# Designing a nanobody against a DUF2513 protein

The surface this nanobody covers is part helix and part loop. The helices present aromatic, aliphatic and polar side chains, and the loop forms a short tail at the end of the chain. The target is a DUF2513 domain-containing protein from Vitreoscilla, and the sequence used here may be just one domain of it.

Target sequence: MKCDWNLIYAILLILEEKGSAALPSNQIKIEKFSTEQIHYHCQLLYEREFISGKKMSNGNEKYINIINMTWEGHEFLDSLRAEPI

Starting nanobody: QVQLVETGGGLVQAGGSLRLSCAASGSTSDIRSVGWFRQAPGKEREFVATIMVSIGETYYADSVKGRFTISRDNGKNMVYLQMHSLKPEDTAIYYCAASPLFGATDEEEYDYWGQGTQVTVSS

Computed backbone of the complex, before any changes:
């Protein structure tokens, strides 16, 4: 499964806008993207330490209960926003 | 409104090299990909290469991988397509295009287009 930077960007924007409550990755809905795609990208973000949370399992379903975007995650989001002029 | 101007097209012998330039001006704050498309006579316009301008990631059509390199000049609104090992089938009008999407490879994802520059590769 390929990394889609538009999905990375959309996930990080959602996490920036959420409050202090944890957000399970399997509850994130983004038009044009499957739950499987969203979970894969949350795993990439978790592995890069851009988000913090707990890996969860519910029967056969695995997801990340996302607590917050990390400092590194915020810096990365800002780099995606950087306007060259 | 974004304006794109291509330069660097011309006539070159097979096996030769050519560098295309794309100058962007106007309201570029929401542009996330700048790419090149080409259209040969009698064919549909096809994707060549794109670069994510903020982070420098690149994507290429299979037909040009290893021969073409897309790059961006830091501090300037310039994108380049360096072409090596040119073949007669690379003959086309090359268009610079800009997209609000990261890593856009489909023509429909590009909102702004230049007028094109002719590249002719003789055998």
């Amino acid at each position: 499964m390929k990394c889609d930077w538009n999905l990375i960007y959309a996930i990080l924007l959602i996490l920036e806008e959420k409050g202090s409550a944890a957000l399970p990755s399997n509850q994130i809905k983004i038009e044009k993207f499957s739950t499987e795609q969203i979970h894969y990208h949350c795993q990439l973000l978790y592995e890069r330490e851009f988000i913090s949370g707990k890996k969860m399992s519910n029967g056969n379903e695995k997801y990340i209960n996302i607590i917050n975007m990390t400092w590194e995650g915020h810096e990365f989001l800002d780099s995606l926003r950087a306007e060259p002029i | 409104q974004v304006q794109l101007v291509e330069t660097g097209g011309g006539l070159v012998q097979a096996g030769g090299s050519l560098r295309l330039s794309c100058a962007a001006s106007g309201s570029t704050s929401d542009i996330r990909s700048v790419g090149w498309f080409r259209q040969a006579p009698g064919k549909e316009r096809e994707f060549v290469a794109t670069i994510m301008v903020s982070i420098g990631e690149t994507y290429y059509a299979d037909s040009v991988k290893g021969r073409f390199t897309i790059s961006r000049d830091n501090g300037k609104n310039m994108v380049y397509l360096q072409m090596h090992s040119l073949k007669p089938e690379d003959t086309a009008i090359y268009y610079c295009a800009a997209s609000p999407l990261f890593g856009a490879t489909d023509e429909e994802e590009y909102d702004y287009w230049g007028q094109g520059t002719q590249v002719t590769v003789s055998s």

On the target, the helical part of the site comprises Trp5, Asn6, Tyr9, Phe76, Ser79, Leu80 and Arg81, and the tail comprises Ala82, Glu83, Pro84 and Ile85. All other residues named below belong to the nanobody, which is numbered sequentially rather than by an antibody scheme.

Each round makes substitutions in the template, meaning the best design so far. Every structure and binding effect here is a computed estimate that only experiments could confirm.

## Round 1: Glu57Asp

Glu57Asp, in CDR2, leaves computed binding about the same. The substitution keeps the negative charge and shortens the side chain by one carbon. Neither version can be placed reliably on the target, so there are no contacts to compare. The starting design remains the template.

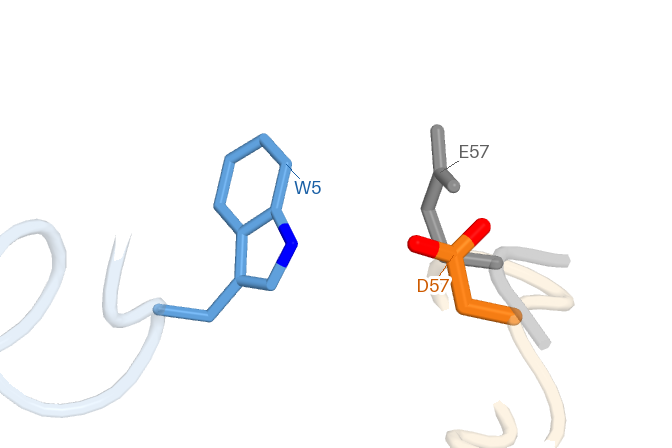
Glu57Asp near target Trp5, with the old side chain in gray, the new one in orange and the target in blue. Each close-up shows one of several predicted models, with close polar atoms joined by dashes; the discussion ignores those that don't recur across predictions.

## Round 2: Ser54Leu and Phe102Met

Ser54Leu in CDR2 and Phe102Met in CDR3 together underperform the template in silico. A small hydroxyl side chain becomes a branched hydrocarbon, and an aromatic ring becomes a flexible chain. With no dependable model of either complex, the loss goes unexplained, and the pair is dropped.

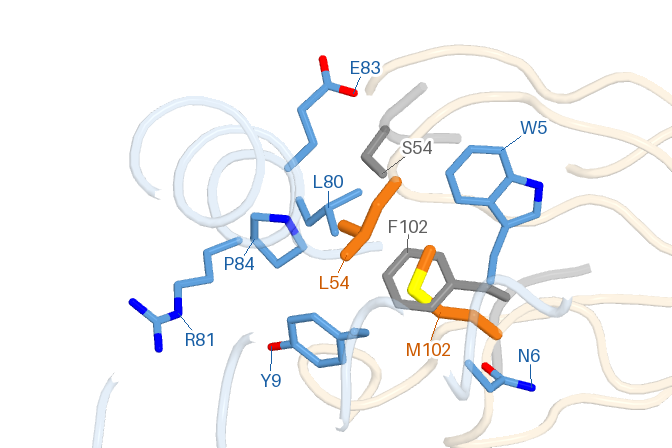
Ser54Leu and Phe102Met, with target residues including Trp5, Tyr9 and Leu80.

## Round 3: Met52Val and Ser54Met

With Met52Val and Ser54Met, both in CDR2, computed binding goes down. Position 52 becomes shorter and branched, while position 54 becomes longer and nonpolar. The nanobody's placement is still uncertain, and neither substitution can be singled out. The template is unchanged.

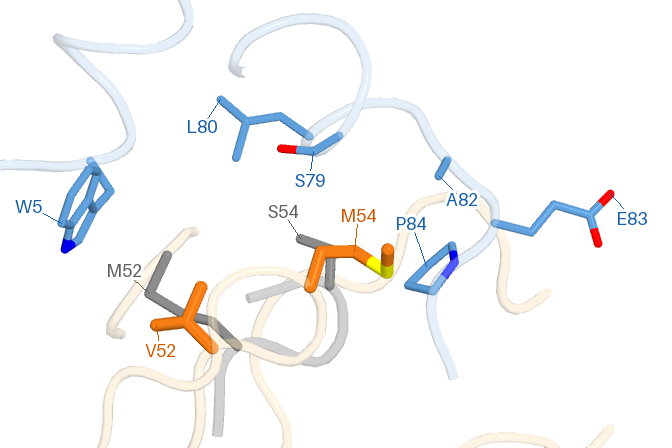
Met52Val and Ser54Met, with target residues including Trp5, Leu80 and Glu83.

## Round 4: Thr28Ser and Arg32Phe

The CDR1 pair Thr28Ser and Arg32Phe is predicted to strengthen binding. For the first time, the nanobody takes up a credible position on the target. Its Ser28 forms a hydrogen bond with target Ile85, backbone to backbone, and its Phe32 rests against target Tyr9.

A phenyl ring offers tyrosine a flat, nonpolar surface without the cost of burying a charge, which may explain the gain. The two substitutions arrive together, however, so the credit cannot be divided. Both enter the template.

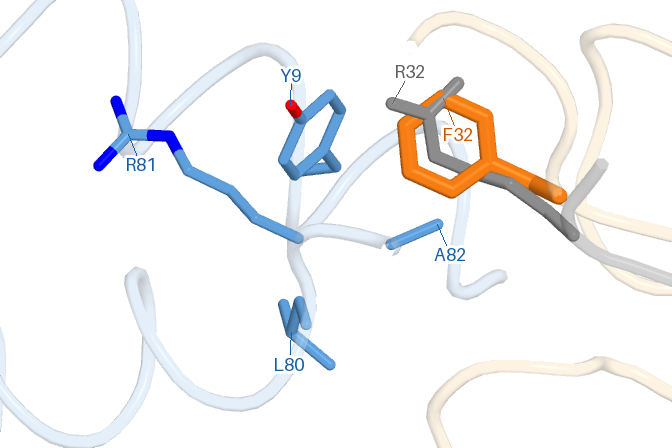
Arg32Phe with target Tyr9, Leu80, Arg81 and Ala82.

## Round 5: Met52Tyr and Ser54Val

Combining Met52Tyr and Ser54Val gives a design that is far inferior by the score. In the template, Met52 lies against target Trp5, while Ser54 touches target Leu80 and hydrogen-bonds to its backbone. The variant has no well-defined placement.

Valine's side chain cannot make that hydrogen bond, and a rigid tyrosine may fit poorly where methionine can bend. Either could be responsible, and neither is kept.

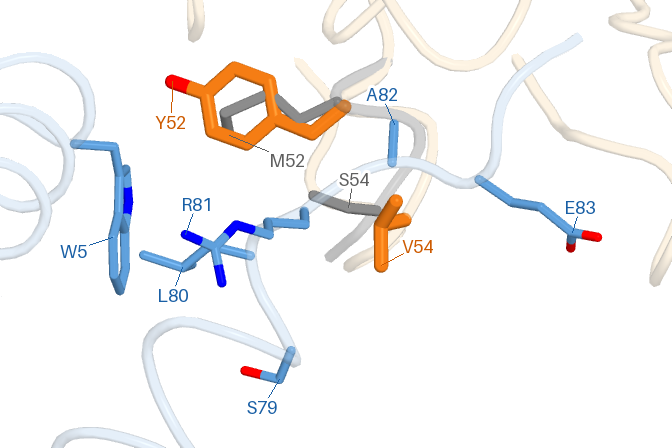
Met52Tyr and Ser54Val laid onto the template's pose, with target residues including Trp5 and Leu80.

## Round 6: Ser54Lys

Ser54Lys is predicted to boost binding greatly. Like serine, lysine contacts target Leu80 and hydrogen-bonds to its backbone, but it also bonds to the backbone of Ala82 and lies against Ile85. Its reach probably matters: the amino group can donate hydrogen bonds to exposed carbonyls while the hydrocarbon stem meets nonpolar side chains.

CDR1 changes its hold on the tail as well. Ser27, Ser28 and Ser29 gain hydrogen bonds with target Glu83, while Val2 and Ile31 lose contact with target Ile85 and Ser28 gives up its backbone bond to that residue. This design becomes the template.

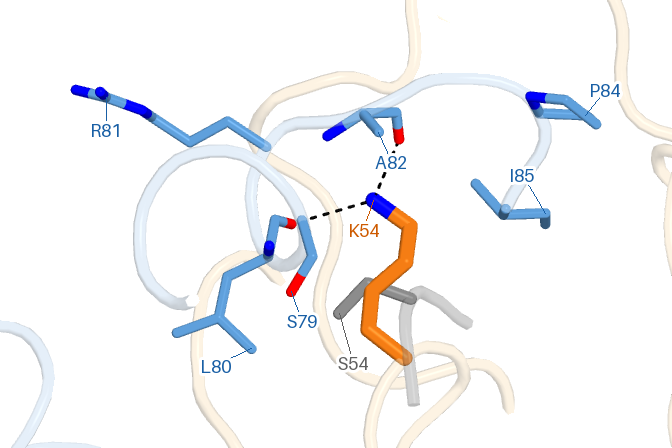
Ser54Lys, with target residues including Leu80, Ala82 and Ile85.

## Round 7: Phe32Lys

Computed binding goes down sharply with Phe32Lys. The CDR1 phenylalanine touches both Tyr9 and Leu80 on the target, whereas lysine keeps only Tyr9. The nanobody shifts, and the CDR1 hydrogen bonds to target Glu83 disappear. New contacts from Lys54 to target Ala82 and from Leu101 to target Asn6 do not compensate.

This single change suggests that a neutral ring suits the spot better than a flexible, charged chain. Phe32 stays.

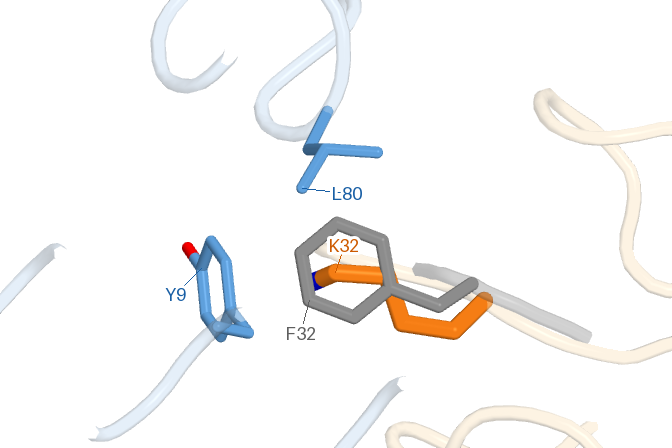
Phe32Lys with target Tyr9 and Leu80.

## Round 8: Leu101Glu

Leu101Glu, in CDR3, underperforms by a wide margin in silico. Both side chains only graze target Asn6, so the local contacts do not explain the drop.

Elsewhere, Phe32 loses target Leu80, and both Lys54 and framework Arg72 lose interactions with target Ile85. Ser28 gains a hydrogen bond to target Glu83 and Lys54 a contact with target Pro84. The added charge may disturb the interface indirectly. The template keeps Leu101.

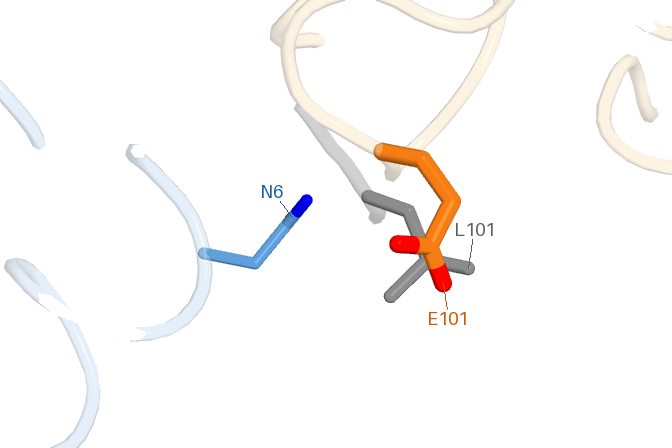
Leu101Glu beside target Asn6.

## Round 9: Ser28His and Phe32Trp

Ser28His with Phe32Trp is predicted to weaken binding severely. In the template, Ser28 makes a backbone hydrogen bond with target Glu83 and touches Ile85, while Phe32 spans target Tyr9 and Leu80. The variant cannot be positioned with confidence.

Both replacements are larger, so crowding in CDR1 is plausible, though it could arise at either site. The pair is discarded.

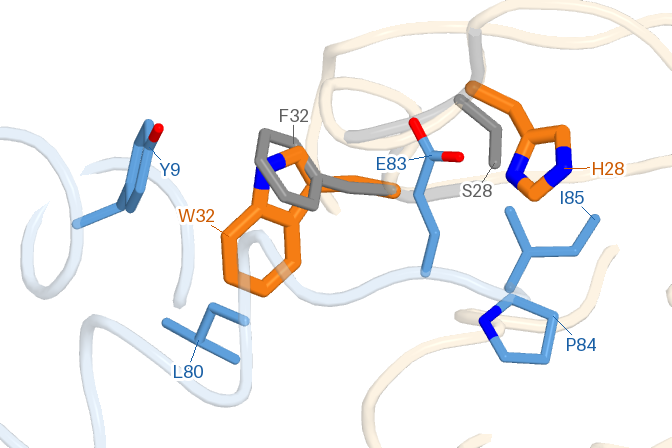
Ser28His and Phe32Trp laid onto the template's pose, with target Tyr9, Leu80, Glu83, Pro84 and Ile85.

## Round 10: Ser29Asn

The Ser29Asn variant is much inferior by the score. Ser29 sits against target Glu83 and makes a backbone hydrogen bond with it, whereas asparagine merely brushes target Leu80 and Arg81. Neighboring Ser28 also loses its backbone bond to Glu83, and target Ile85 trades packing with Val53 and Arg72 for Ala24 and Ile31.

Both side chains are polar, so serine's small size may be what lets CDR1 lie close to the tail. Ser29 is retained.

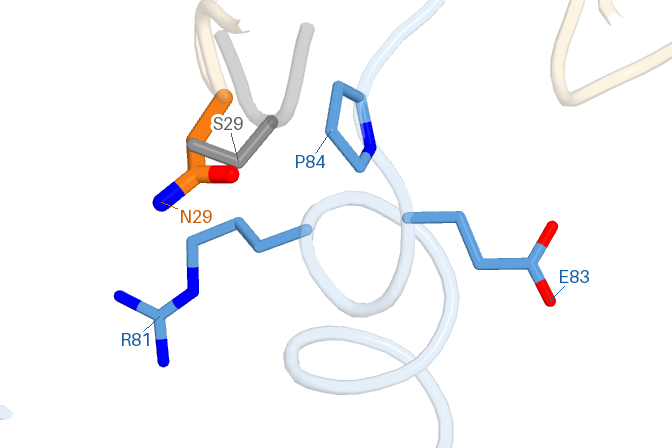
Ser29Asn with target Arg81, Glu83 and Pro84.

## Round 11: Lys54His and Phe102Ser

Together, Lys54His and Phe102Ser are predicted to diminish binding greatly, and no reliable complex emerges. In the template, Phe102 of CDR3 nestles among target Trp5, Asn6, Tyr9 and Leu80, with a backbone hydrogen bond to Asn6.

Serine cannot cover that much surface, and histidine lacks the reach that lysine uses to meet the target backbone at Leu80 and Ala82. Either loss could account for the result. The template stands.

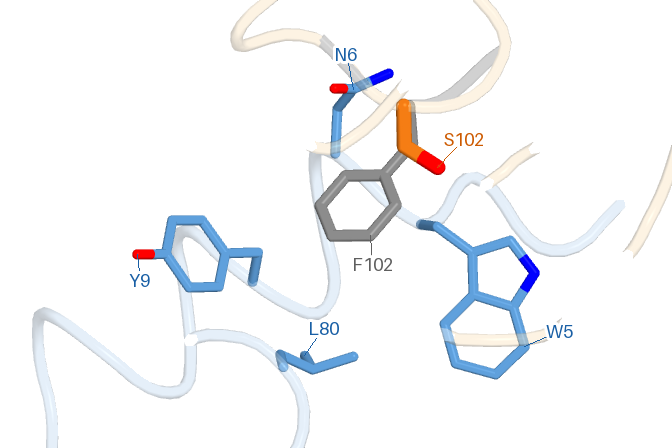
Phe102Ser laid onto the template's pose, with target Trp5, Asn6, Tyr9 and Leu80.

## Round 12: Glu57Asp and Phe102Trp

When Glu57Asp is paired with Phe102Trp, computed binding goes down steeply, and the nanobody's placement becomes uncertain. Glu57 makes only glancing contact with target Trp5, whereas Phe102 is closely engaged with the helical patch.

Suspicion falls on tryptophan's bulk, since Glu57Asp alone makes little difference in round 1. That test uses an earlier template, though, so this remains an inference. Neither substitution is carried forward.

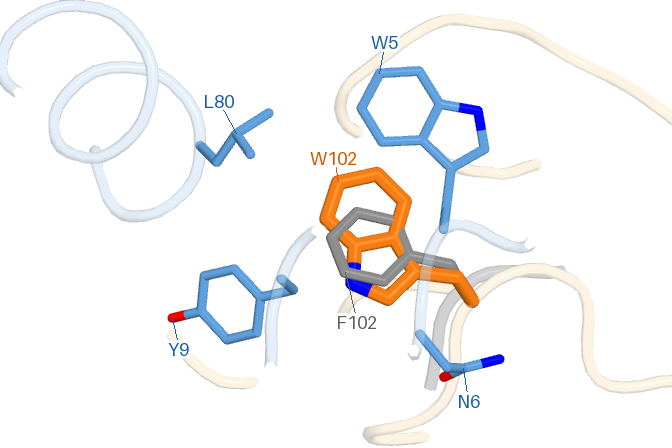
Phe102Trp with target Trp5, Asn6, Tyr9 and Leu80.

## Round 13: Gly26Lys and Ile55Asp

Gly26Lys in CDR1 plus Ile55Asp in CDR2 underperforms heavily in silico. Gly26 scarcely meets target Glu83, while Ile55 leans on target Trp5 and Leu80. The variant yields no trustworthy structure for comparison.

Placing a carboxylate against those hydrophobic side chains is likely to be costly, although replacing glycine could also alter the shape of CDR1. Both changes are set aside.

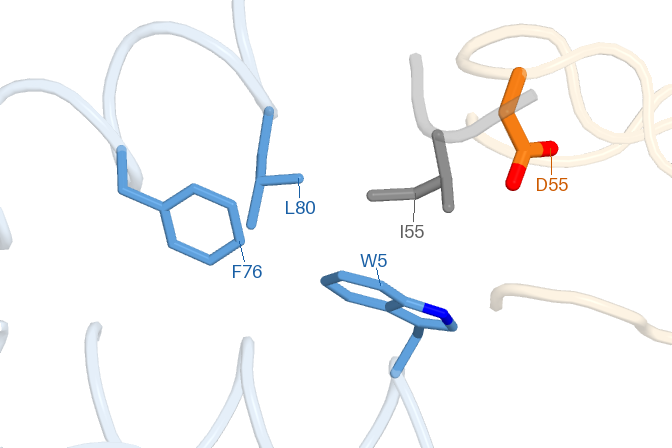
Ile55Asp with target Trp5, Phe76 and Leu80.

## Round 14: Ser28Thr and Ile55Leu

Ser28Thr in CDR1 plus Ile55Leu in CDR2 outperforms the template in silico. Threonine, the original residue at position 28, keeps the backbone hydrogen bond with target Glu83 and the contact with Ile85, and adds packing against Glu83. Leucine keeps target Trp5 and Leu80 and also reaches Phe76. Nearby Ser27 loses its hydrogen bond to Glu83.

An extra methyl group at one site and a relocated branch at the other seem to improve the fit, though their contributions cannot be separated. Both join the template.

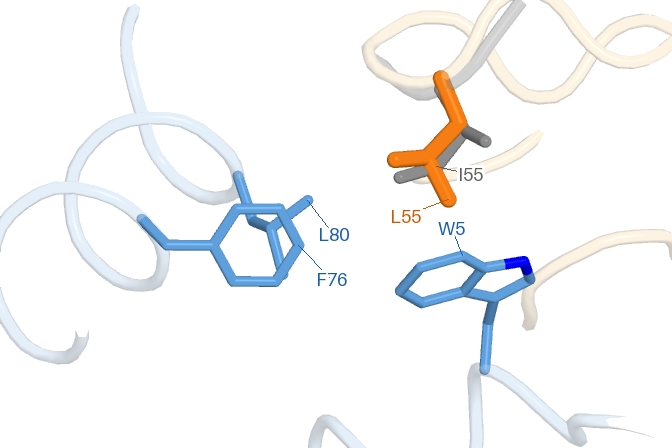
Ile55Leu with target Trp5, Phe76 and Leu80.

## Round 15: Lys54Ala

Lys54Ala is predicted to weaken binding substantially. In the current template, lysine hydrogen-bonds to the backbone of target Ala82 and lies against Ile85. Alanine instead touches target Leu80 and Glu83. Thr28 and Ser29 lose their backbone bonds with Glu83, while Ala24, Ile31 and Val34 pick up contacts with target Ile85.

Read alongside round 6, this suggests that lysine helps hold the tail where CDR1 can bond to it. Lys54 stays.

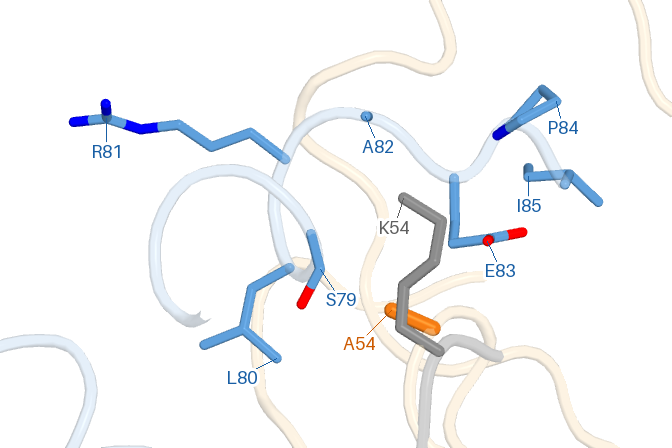
Lys54Ala with the target stretch from Ser79 to Ile85.

## Round 16: Thr28Asp and Leu55Ile

The design carrying Thr28Asp and Leu55Ile is far inferior by the score. Asp28 loses the bond with target Glu83 and only skims Pro84 and Ile85, while Ile55 no longer reaches target Phe76. Ser29 also lets go of Glu83, and target Ile85 exchanges Lys54 for Ala24 and Val34.

Earlier templates accommodate Ile55, so repulsion between Asp28 and target Glu83 is a plausible contributor, though it is not tested alone. The pair is not kept.

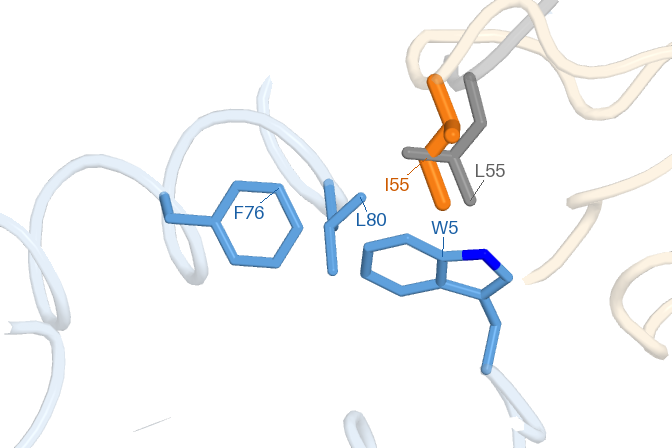
Leu55Ile with target Trp5, Phe76 and Leu80.

## The final design

The best design is the template from round 14. It differs from the start by Arg32Phe, Ser54Lys and Ile55Leu, with position 28 back at threonine. It is far superior to the starting nanobody by the score, and its interface is predicted with moderate confidence.

Final sequence: QVQLVETGGGLVQAGGSLRLSCAASGSTSDIFSVGWFRQAPGKEREFVATIMVKLGETYYADSVKGRFTISRDNGKNMVYLQMHSLKPEDTAIYYCAASPLFGATDEEEYDYWGQGTQVTVSS

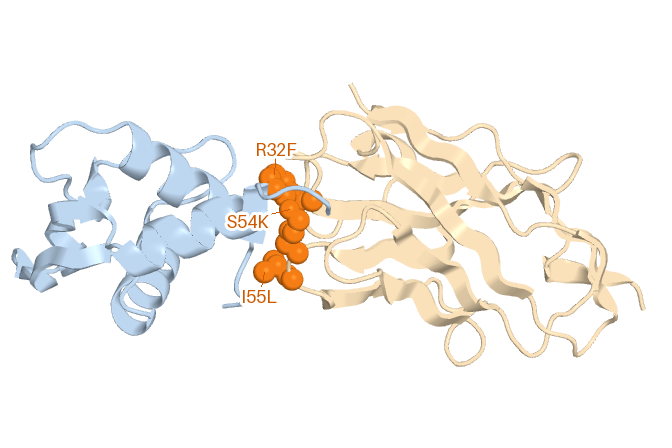
The final complex, with the target in pale blue, the nanobody in pale orange and the side chains that differ from the start as orange spheres.

## What this target wants from a binder

On the helices, the predictions favor well-fitted hydrophobic side chains. The nanobody's Phe32 covers target Tyr9 and Leu80, and Phe102 meets both of these along with Trp5 and Asn6. Met52 rests on target Trp5, and Leu55 spans target Trp5, Phe76 and Leu80.

Along the tail, they favor hydrogen bonds involving the backbone. The clearest case is Lys54, a long donor that reaches target Ala82 and lies against Ile85. Small polar residues, Thr28 and Ser29, hold target Glu83. Val53 adds packing with target Ile85, and framework Arg72 and Asn77 bond to its backbone.

The predictions argue against lysine at nanobody position 32, alanine at 54, asparagine at 29 and glutamate at 101. Less directly, paired substitutions warn against aspartate at 28 or 55, tryptophan at 32 or 102, serine at 102, and replacing Met52 with valine or tyrosine. Overall, the favored binder covers the helical patch without excess bulk and holds the tail between a lysine and a CDR1 with small side chains at the points of contact.